Designing a nanobody against a DUF1641 domain-containing protein

A binder at this site faces a chemically mixed surface, where helices and loops set hydrophobic side chains beside polar and charged ones. Covering hydrophobic groups is generally favorable, but polar groups that lose their water need new partners. The target is a DUF1641 domain-containing protein from Carnobacteriaceae, possibly a single domain of it, and the binder is a nanobody (VHH).

Target sequence: MENKLVKSFSETILNDDLKAISGELLEASLDSIVDSEVLQKVPIVGTLLAIGKTGMILKNRNLIRQTLQFMHELNNRSIDEEKKVEFSERIQAGDKRAQEEIERIMLILDSTIDLEKSIILARLVAAYINEIISYAEFHELTDILNRFYLSDKQMLLQIRTSIITDSIGQEIYRVERLTGMGLIDATLKMVSFSNEVGRQDKYVSISSIGMLFCDIGFSGDRV

Starting nanobody: QVQLVESGGGSVQAGGSLRLSCAASGQISSFYLMGWFRQAPGKEREGVAALIVSDGNTYYADSVKGRFTVSLDNAKNTVYLQMNSLKPEDTALYYCAAEEVLSYSYRNYLYKWYWGQGTQVTVSA

Folding the sequences together gives this model.
Amino acid sequence: MENKLVKSFSETILNDDLKAISGELLEASLDSIVDSEVLQKVPIVGTLLAIGKTGMILKNRNLIRQTLQFMHELNNRSIDEEKKVEFSERIQAGDKRAQEEIERIMLILDSTIDLEKSIILARLVAAYINEIISYAEFHELTDILNRFYLSDKQMLLQIRTSIITDSIGQEIYRVERLTGMGLIDATLKMVSFSNEVGRQDKYVSISSIGMLFCDIGFSGDRV
Amino acid sequence: QVQLVESGGGSVQAGGSLRLSCAASGQISSFYLMGWFRQAPGKEREGVAALIVSDGNTYYADSVKGRFTVSLDNAKNTVYLQMNSLKPEDTALYYCAAEEVLSYSYRNYLYKWYWGQGTQVTVSA
């Protein structure tokens, strides 16, 4: 079962023959997905439908939808063909690291409800296959993605682009949350204390891992 | 070597408009972002508007949002800042800037900033 899922997933995400199908699948409803001859030919869809046959179709709807969005984005990324083949061959050979990488990807897709996270994950995976980021960096960035609040995206990018450089006028819980994720650095700003008590302003800047998360994860968003 | 040259600064009455231009002398395709910063006398330099080159997404300081628009003309290697409904507090030296990312490793993340010489904007009450 686990090996069959990993095999079906790899046949789905790195298959150039499926690129045209992925565009149509993004607009399909989940009910249309289960009745579609086109979707049933997608290896991971067929495998998940078979597993969910006993009335667990709702649990598999999210994974199918997230996987299809992930596949669409990954297939539209520029991936070095030689490195793509090497990655696929590691999976087929039963390489332990490659199987753990696929299992990690599938667990994240299964646990997220936001299609935007599947898009970000695809960009991280493409960067990893292209060797732009290391194994350790890929794991750290996917850990961050799994916990990331998409509602923090705008402030994170304002900090990444240096539009925001301090906490003045900002929602403090959001600054604290981004700091706790390791995506920004916050240091005490020695501003004059007015007659008002209790607020400490901070300098904020993007961290090294925050730069990487933004520059890879949010690259290519359409306006 | 890339050079950034600003133009379009000047004096205007409150409520007026100005358009700043920033021409890059080299290829801008290697930049992560291009944008505008400003510095008023006695204040720290602050970000005004930024544009991510690869996708055209834009970001603005709250103080200018809805009044200022940043845009990019790829054919001319030029970024613009359209400034509408100008206020006296917009008075500053405006800098064009660009960031190029040289290396994507969080242990050795390398980037380089390019800065123009600045163009003065003065808004009279």
């Amino acid at each position: 079962m686990e090996n069959k899922l990993v095999k079906s997933f790899s046949e789905t995400i790195l298959n150039d023959d499926l690129k045209a199908i992925s565009g149509e699948l993004l607009e399909a409803s989940l009910d249309s997905i289960v009745d579609s001859e086109v979707l049933q030919k997608v290896p991971i869809v067929g495998t998940l439908l078979a597993i969910g046959k006993t009335g667990m179709i709702l649990k598999n709807r999210n994974l199918i939808r997230q996987t299809l969005q992930f596949m669409h984005e990954l297939n539209n990324r520029s991936i070095d063909e030689e490195k793509k083949v090497e990655f696929s061959e590691r999976i087929q050979a039963g390489d332990k690291r490659a199987q753990e990488e696929i299992e990690r990807i599938m667990l994240i897709l299964d646990s997220t409800i936001d299609l935007e996270k599947s898009i970000i994950l695809a960009r991280l995976v493409a960067a990893y296959i292209n060797e732009i980021i290391s194994y350790a960096e890929f794991h750290e960035l996917t850990d961050i993605l799994n916990r990331f609040y998409l509602s923090d995206k705008q402030m994170l990018l304002q900090i990444r682009t240096s539009i925001i450089t301090d906490s003045i006028g900002q929602e403090i819980y959001r600054v604290e949350r981004l700091t706790g994720m390791g995506l920004i650095d916050a240091t005490l700003k020695m501003v004059s204390f007015s007659n008002e008590v209790g607020r400490q302003d901070k300098y904020v800047s993007i961290s090294s891992i925050g730069m990487l998360f933004c520059d890879i994860g949010f690259s290519g968003d359409r306006v | 070597q890339v050079q950034l040259v600003e133009s379009g600064g000047g004096s205007v009455q409150a409520g007026g408009s100005l358009r700043l231009s920033c021409a890059a002398s080299g290829q801008i395709s290697s930049f992560y972002l291009m944008g505008w910063f400003r510095q008023a006398p006695g204040k720290e330099r602050e970000g005004v508007a930024a544009l991510i080159v690869s996708d055209g997404n834009t970001y603005y300081a709250d103080s200018v949002k809805g009044r200022f628009t940043v845009s990019l003309d790829n054919a001319k290697n030029t970024v613009y800042l359209q400034m509408n409904s100008l206020k006296p507090e917009d008075t500053a030296l405006y800098y064009c800037a660009a960031e190029e990312v040289l290396s994507y490793s969080y242990r050795n993340y390398l980037y380089k900033w390019y800065w123009g010489q600045g163009t003065q904007v003065t808004v009279s009450a």

All structures and effects on binding described here come from computation, not from experiment. Numbering runs sequentially along each chain rather than by an antibody scheme, and residues belong to the nanobody unless assigned to the target. Each candidate is built on the running best, initially the starting design, and compared with it. Its substitutions carry forward only if it ranks better.

1. Glutamine in place of Glu99, in CDR3, is predicted to bind worse. Glu99 forms a salt bridge with target Arg160, whereas the glutamine version yields no reliable model of the complex. Glutamine has a similar shape but no charge, which suggests that the charge pairing matters.

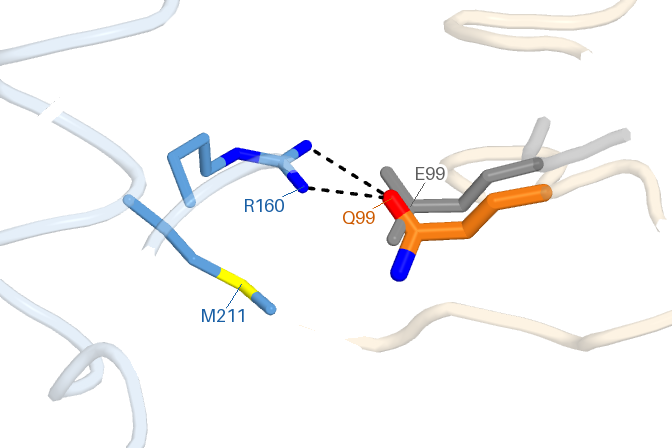
Glutamine in place of Glu99 near target Arg160 and Met211, with the old side chain gray, the new one orange and target residues blue. The close-ups each come from a single predicted structure, whose polar contacts are dashed; a bond that most other predictions lack is treated as absent in the text.

2. With tryptophan in place of Tyr104 and glycine in place of Tyr106, both in CDR3, predicted binding is essentially unchanged. The larger ring keeps target Ile132 and Asp215 and trades Leu212 for Ile216. Tyr106 lies against target Glu137, Ser208 and Leu212, with a backbone hydrogen bond to Glu137, while glycine only grazes the surface. Either that ring contributes little or the two changes offset each other.

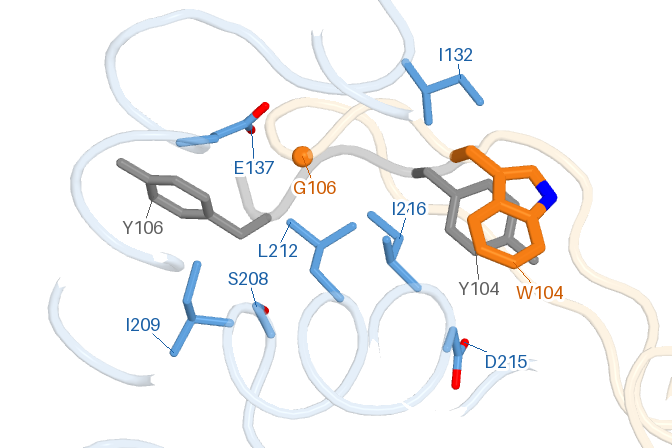
Tryptophan at 104 and glycine at 106, with target Ile132, Glu137, Leu212, Asp215 and Ile216.

3. Lysine in place of Tyr106 ranks about the same. It keeps the backbone hydrogen bond to target Glu137 and exchanges the ring's packing for a salt bridge with target Glu140. A new ion pair need not be a net gain, since both charges must shed some water.

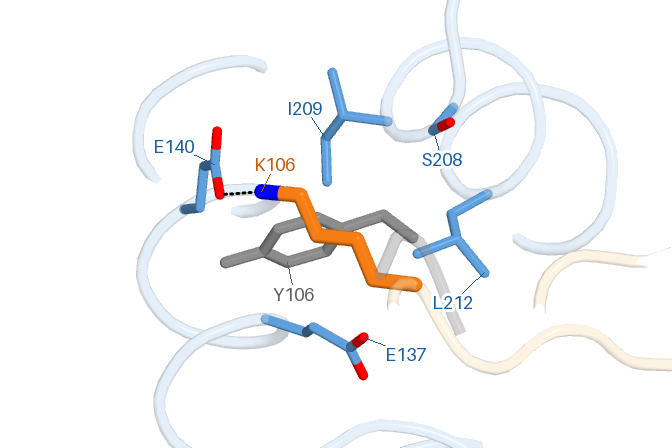
Lysine in place of Tyr106, with target Glu137, Glu140 and Leu212.

4. Phenylalanine in place of Tyr111, in CDR3, makes no appreciable difference to predicted binding. Both rings rest on target Met211, a common aromatic-methionine pairing, so the hydroxyl appears dispensable.

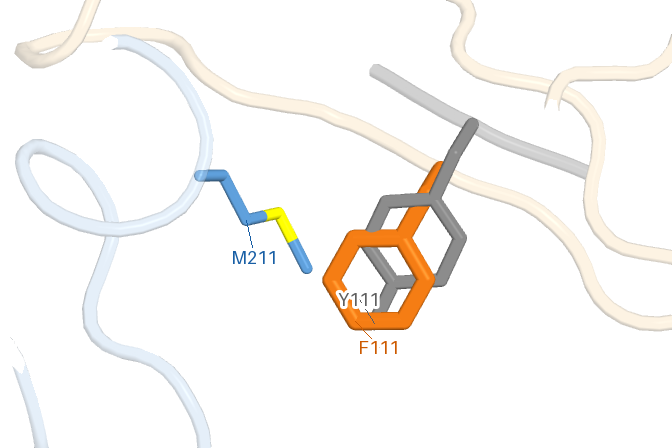
Phenylalanine in place of Tyr111 beside target Met211.

5. Aspartate in place of Leu33, in CDR1, together with phenylalanine in place of Tyr111, also leaves predicted binding about level. Aspartate touches target Thr161 as leucine does, and the ring stays on target Met211. Position 33 seems not to require a hydrophobic side chain, perhaps because threonine is itself partly polar.

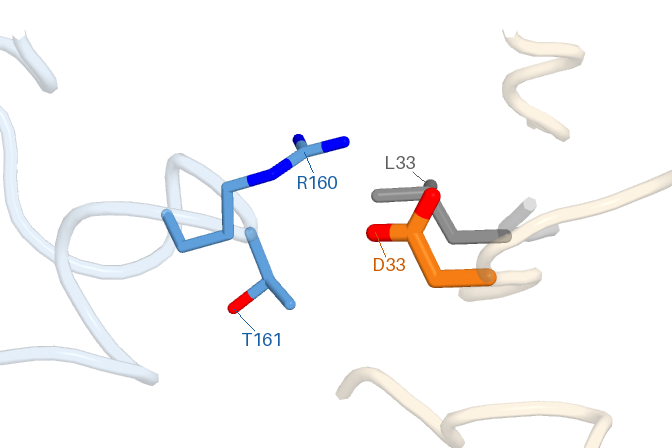
Aspartate in place of Leu33, with target Arg160 and Thr161.

6. The candidate with valine in place of Leu33 and valine in place of Tyr59, in CDR2, is predicted to bind better and becomes the running best. Val33 stays on target Thr161. Where Tyr59 packs against target Leu157, Val59 also engages Gln158 and Ile163, so a compact branched group may fit this largely hydrophobic patch more closely. Phe31 and Tyr32 also gain hydrogen bonds to target Arg222 and Cys214, respectively. Neither substitution can be credited alone.

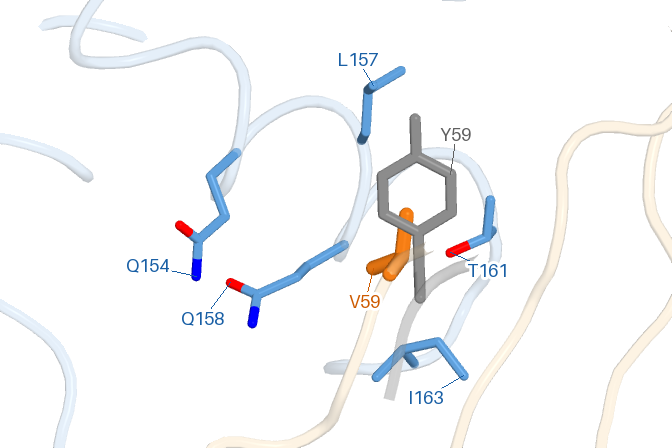
Valine in place of Tyr59, with target Leu157, Gln158 and Ile163.

7. Tyrosine in place of Val59, combined with serine in place of Tyr106, is expected to reduce affinity. The restored tyrosine reaches target Gln154 but loses Ile163, and Tyr32 loses its bond to target Cys214. Serine hydrogen-bonds to target Glu137, against which the old ring packs. Given the tolerance seen at 106, position 59 is the likelier cause, though it is not isolated.

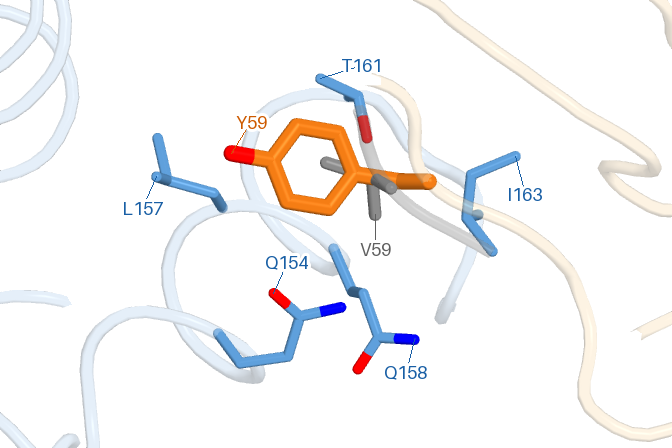
Tyrosine in place of Val59, with target Gln154, Leu157 and Ile163.

8. With glycine in place of Ser30, in CDR1, and histidine in place of Glu99, predicted binding is greatly reduced. Ser30 only brushes target Arg222, while Glu99 pairs with target Arg160, and the new complex cannot be modelled with confidence. Like glutamine, histidine lacks the negative charge, a plausible cause, although glycine may also loosen CDR1.

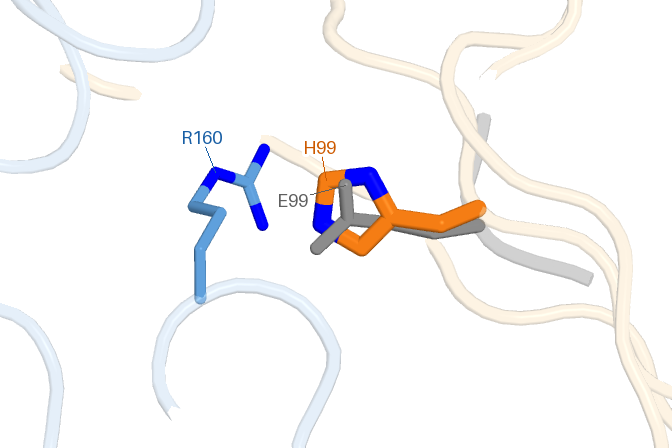
Histidine in place of Glu99 near target Arg160.

9. Arginine in place of Tyr106 leaves predicted binding much as it is. In the running best, the tyrosine lies against target Ser134 and Glu137. Arginine keeps only Glu137, and Phe31 loses its backbone bond to target Arg222, with no evident net cost.

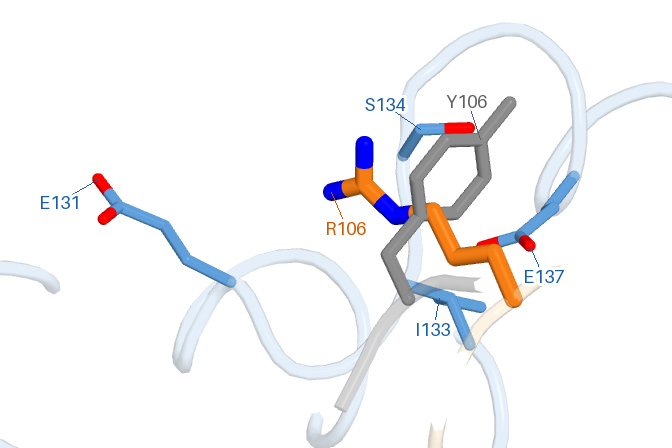
Arginine in place of Tyr106, with target Ser134 and Glu137.

10. Glutamine in place of both Ile28 and Ser29, in CDR1, ranks about the same. Ile28 skims target Arg222 and the Ser29 backbone hydrogen-bonds to it, but neither glutamine holds a lasting contact. The Phe31 and Tyr32 bonds gained in candidate 6 also disappear, while Asp55 gains packing on target Gly220. These CDR1 contacts therefore look expendable.

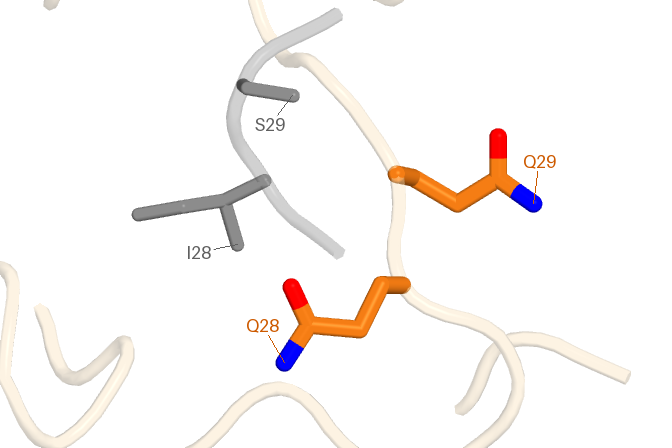
Glutamines at 28 and 29, with the old binder laid onto the new pose and no target residue near enough to draw.

11. For tyrosine in place of Phe31, in CDR1, with arginine in place of Tyr106, predicted binding is effectively unchanged. Residue 31 bonds to target Arg222 through its backbone, which either side chain allows. Arginine stays on target Glu137 and here forms a salt bridge with Glu140, which, as with lysine, brings no clear benefit.

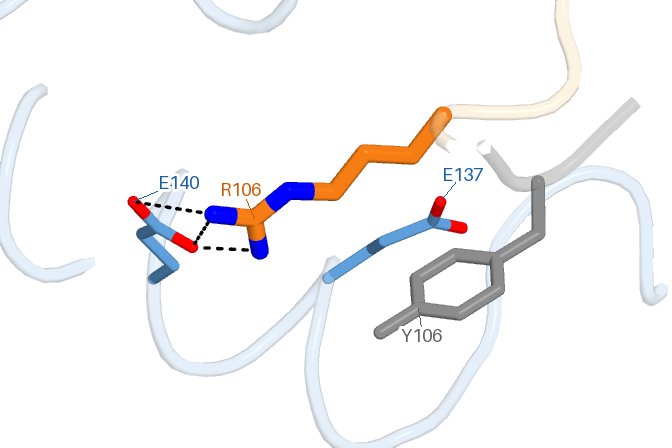
Arginine in place of Tyr106 by target Glu137 and Glu140, with the old binder laid onto the new pose.

12. Tyrosine in place of Phe31 and tyrosine in place of Val53, in CDR2, give a similar ranking to the running best. The backbone bond to target Arg222 persists, and Tyr109 loses its packing on target Leu212. Neither side chain at 53 touches the target consistently, so the added ring probably finds nothing to bind.

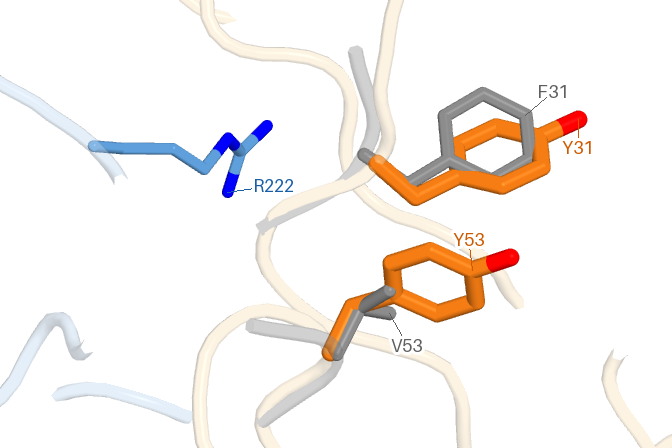
Tyrosines in place of Phe31 and Val53, with target Arg222.

13. Aspartate in place of Val33, with threonine in place of Ala50 in CDR2, is expected to enhance affinity, and this candidate becomes the running best. Asp33 remains against target Thr161. Ala50 touches target Ile163, while the larger threonine spans both Thr161 and Ile163, plausibly filling spare room. Asp55 gains a hydrogen bond to the backbone of target Gly220, and Asp62 one to target Gln158. Aspartate at 33 brings no gain in candidate 5, which hints at a role for threonine, but the backgrounds differ and the credit stays shared.

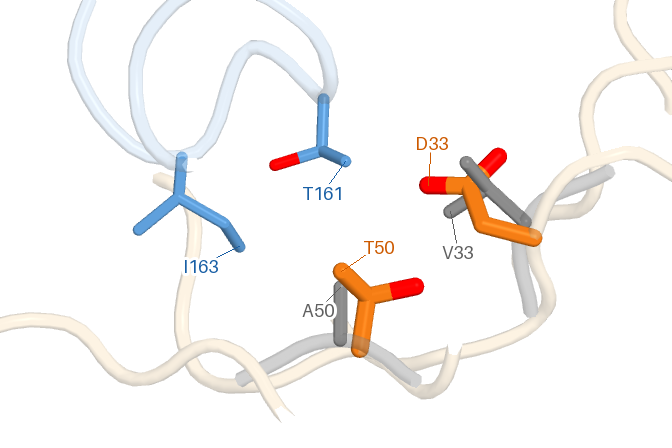
Threonine at 50 and aspartate at 33, with target Thr161 and Ile163.

14. Asparagine in place of Asp55, in CDR2, is predicted to bind far worse. Aspartate sits against target Gly220 and hydrogen-bonds to its backbone, whereas asparagine bonds to the backbone of target Phe218. The binder shifts, losing contacts with target Leu157, Thr161 and Arg222. In this design, the carboxylate may help hold the whole binder in register.

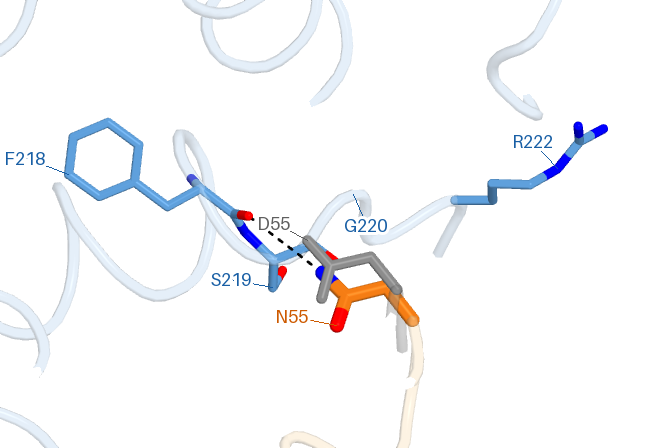
Asparagine in place of Asp55, with target Phe218, Gly220 and Arg222.

15. With proline in place of Leu110, in CDR3, predicted binding is improved, making this the running best. Neither residue makes a stable contact with the target, and Ser54 and Tyr106 lose packing on target Arg222 and Glu137, respectively. The contacts do not explain the gain. Proline restricts the backbone and may favor the loop's bound shape.

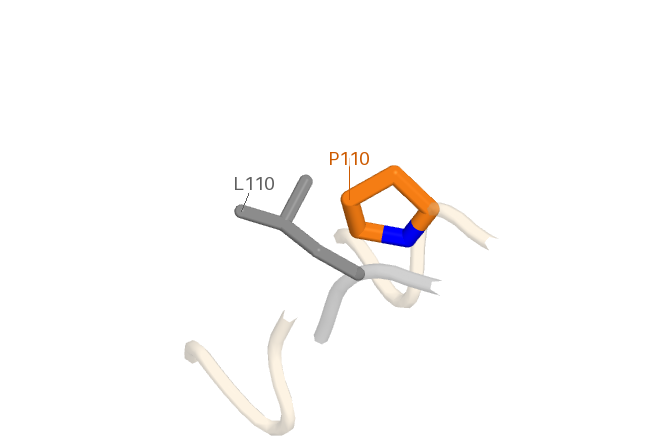
Proline in place of Leu110, with no target residue near enough to draw.

16. Asparagine in place of Asp55, with aspartate in place of Gly56, leaves predicted binding about the same. Asn55 again trades target Gly220 for the Phe218 backbone, and Asp56 has no persistent contact. The large penalty of candidate 14 is absent, so aspartate at 55 is not indispensable. The neighboring negative charge may compensate, or Pro110 may make the design more tolerant.

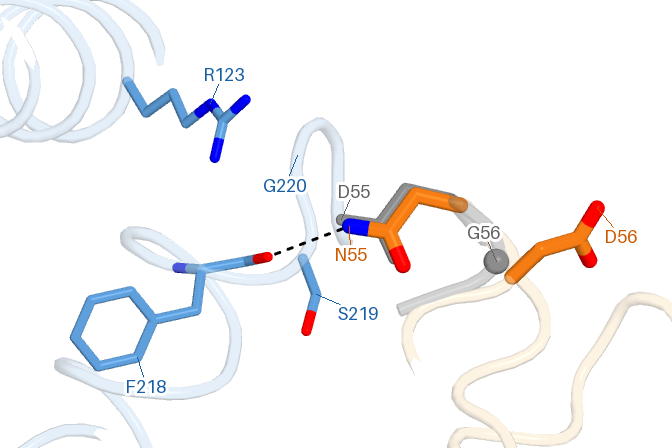
Asparagine at 55 and aspartate at 56, with target Phe218, Ser219 and Gly220.

17. Alanine in place of Val59, with glutamine in place of Val101 in CDR3, ranks far worse. Alanine retains target Leu157 and Gln158 but falls short of Ile163. Val101 lightly touches target Arg160 and Asp215, and glutamine only the latter. Losing Ile163 echoes candidate 7, although the glutamine could share responsibility.

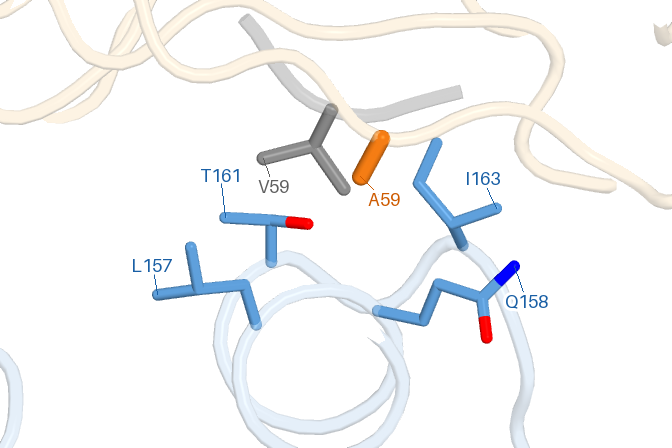
Alanine in place of Val59, with target Leu157, Gln158 and Ile163.

The best design overall is candidate 15, carrying Asp33, Thr50, Val59 and Pro110. It is predicted to bind far better than the starting nanobody, with a confidently modelled interface.

Final nanobody: QVQLVESGGGSVQAGGSLRLSCAASGQISSFYDMGWFRQAPGKEREGVATLIVSDGNTVYADSVKGRFTVSLDNAKNTVYLQMNSLKPEDTALYYCAAEEVLSYSYRNYPYKWYWGQGTQVTVSA

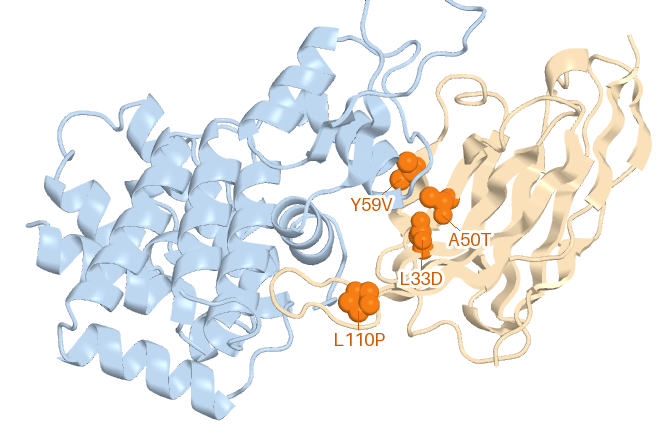
The final complex, with the target pale blue, the binder pale orange and side chains that differ from the start shown as orange spheres.

The predictions favor a binder that pairs target Arg160 with a carboxylate at 99 and covers target Leu157, Thr161 and Ile163 with compact, branched side chains such as Val59 and Thr50, although those two are only tested alongside other changes. They also favor proline at 110 and an acidic residue at 55 or possibly 56, near the target's Gly220 loop. In the final model, Tyr32 and Tyr104 hydrogen-bond to target Asp215, and the rings at 109 and 111 cover target Met211. Positions 28, 29, 31, 33, 53 and 106 appear tolerant. The changes to avoid are removing the charge at 99, neutralizing Asp55 on its own and, more tentatively, giving position 59 a side chain too bulky or too short to meet target Ile163.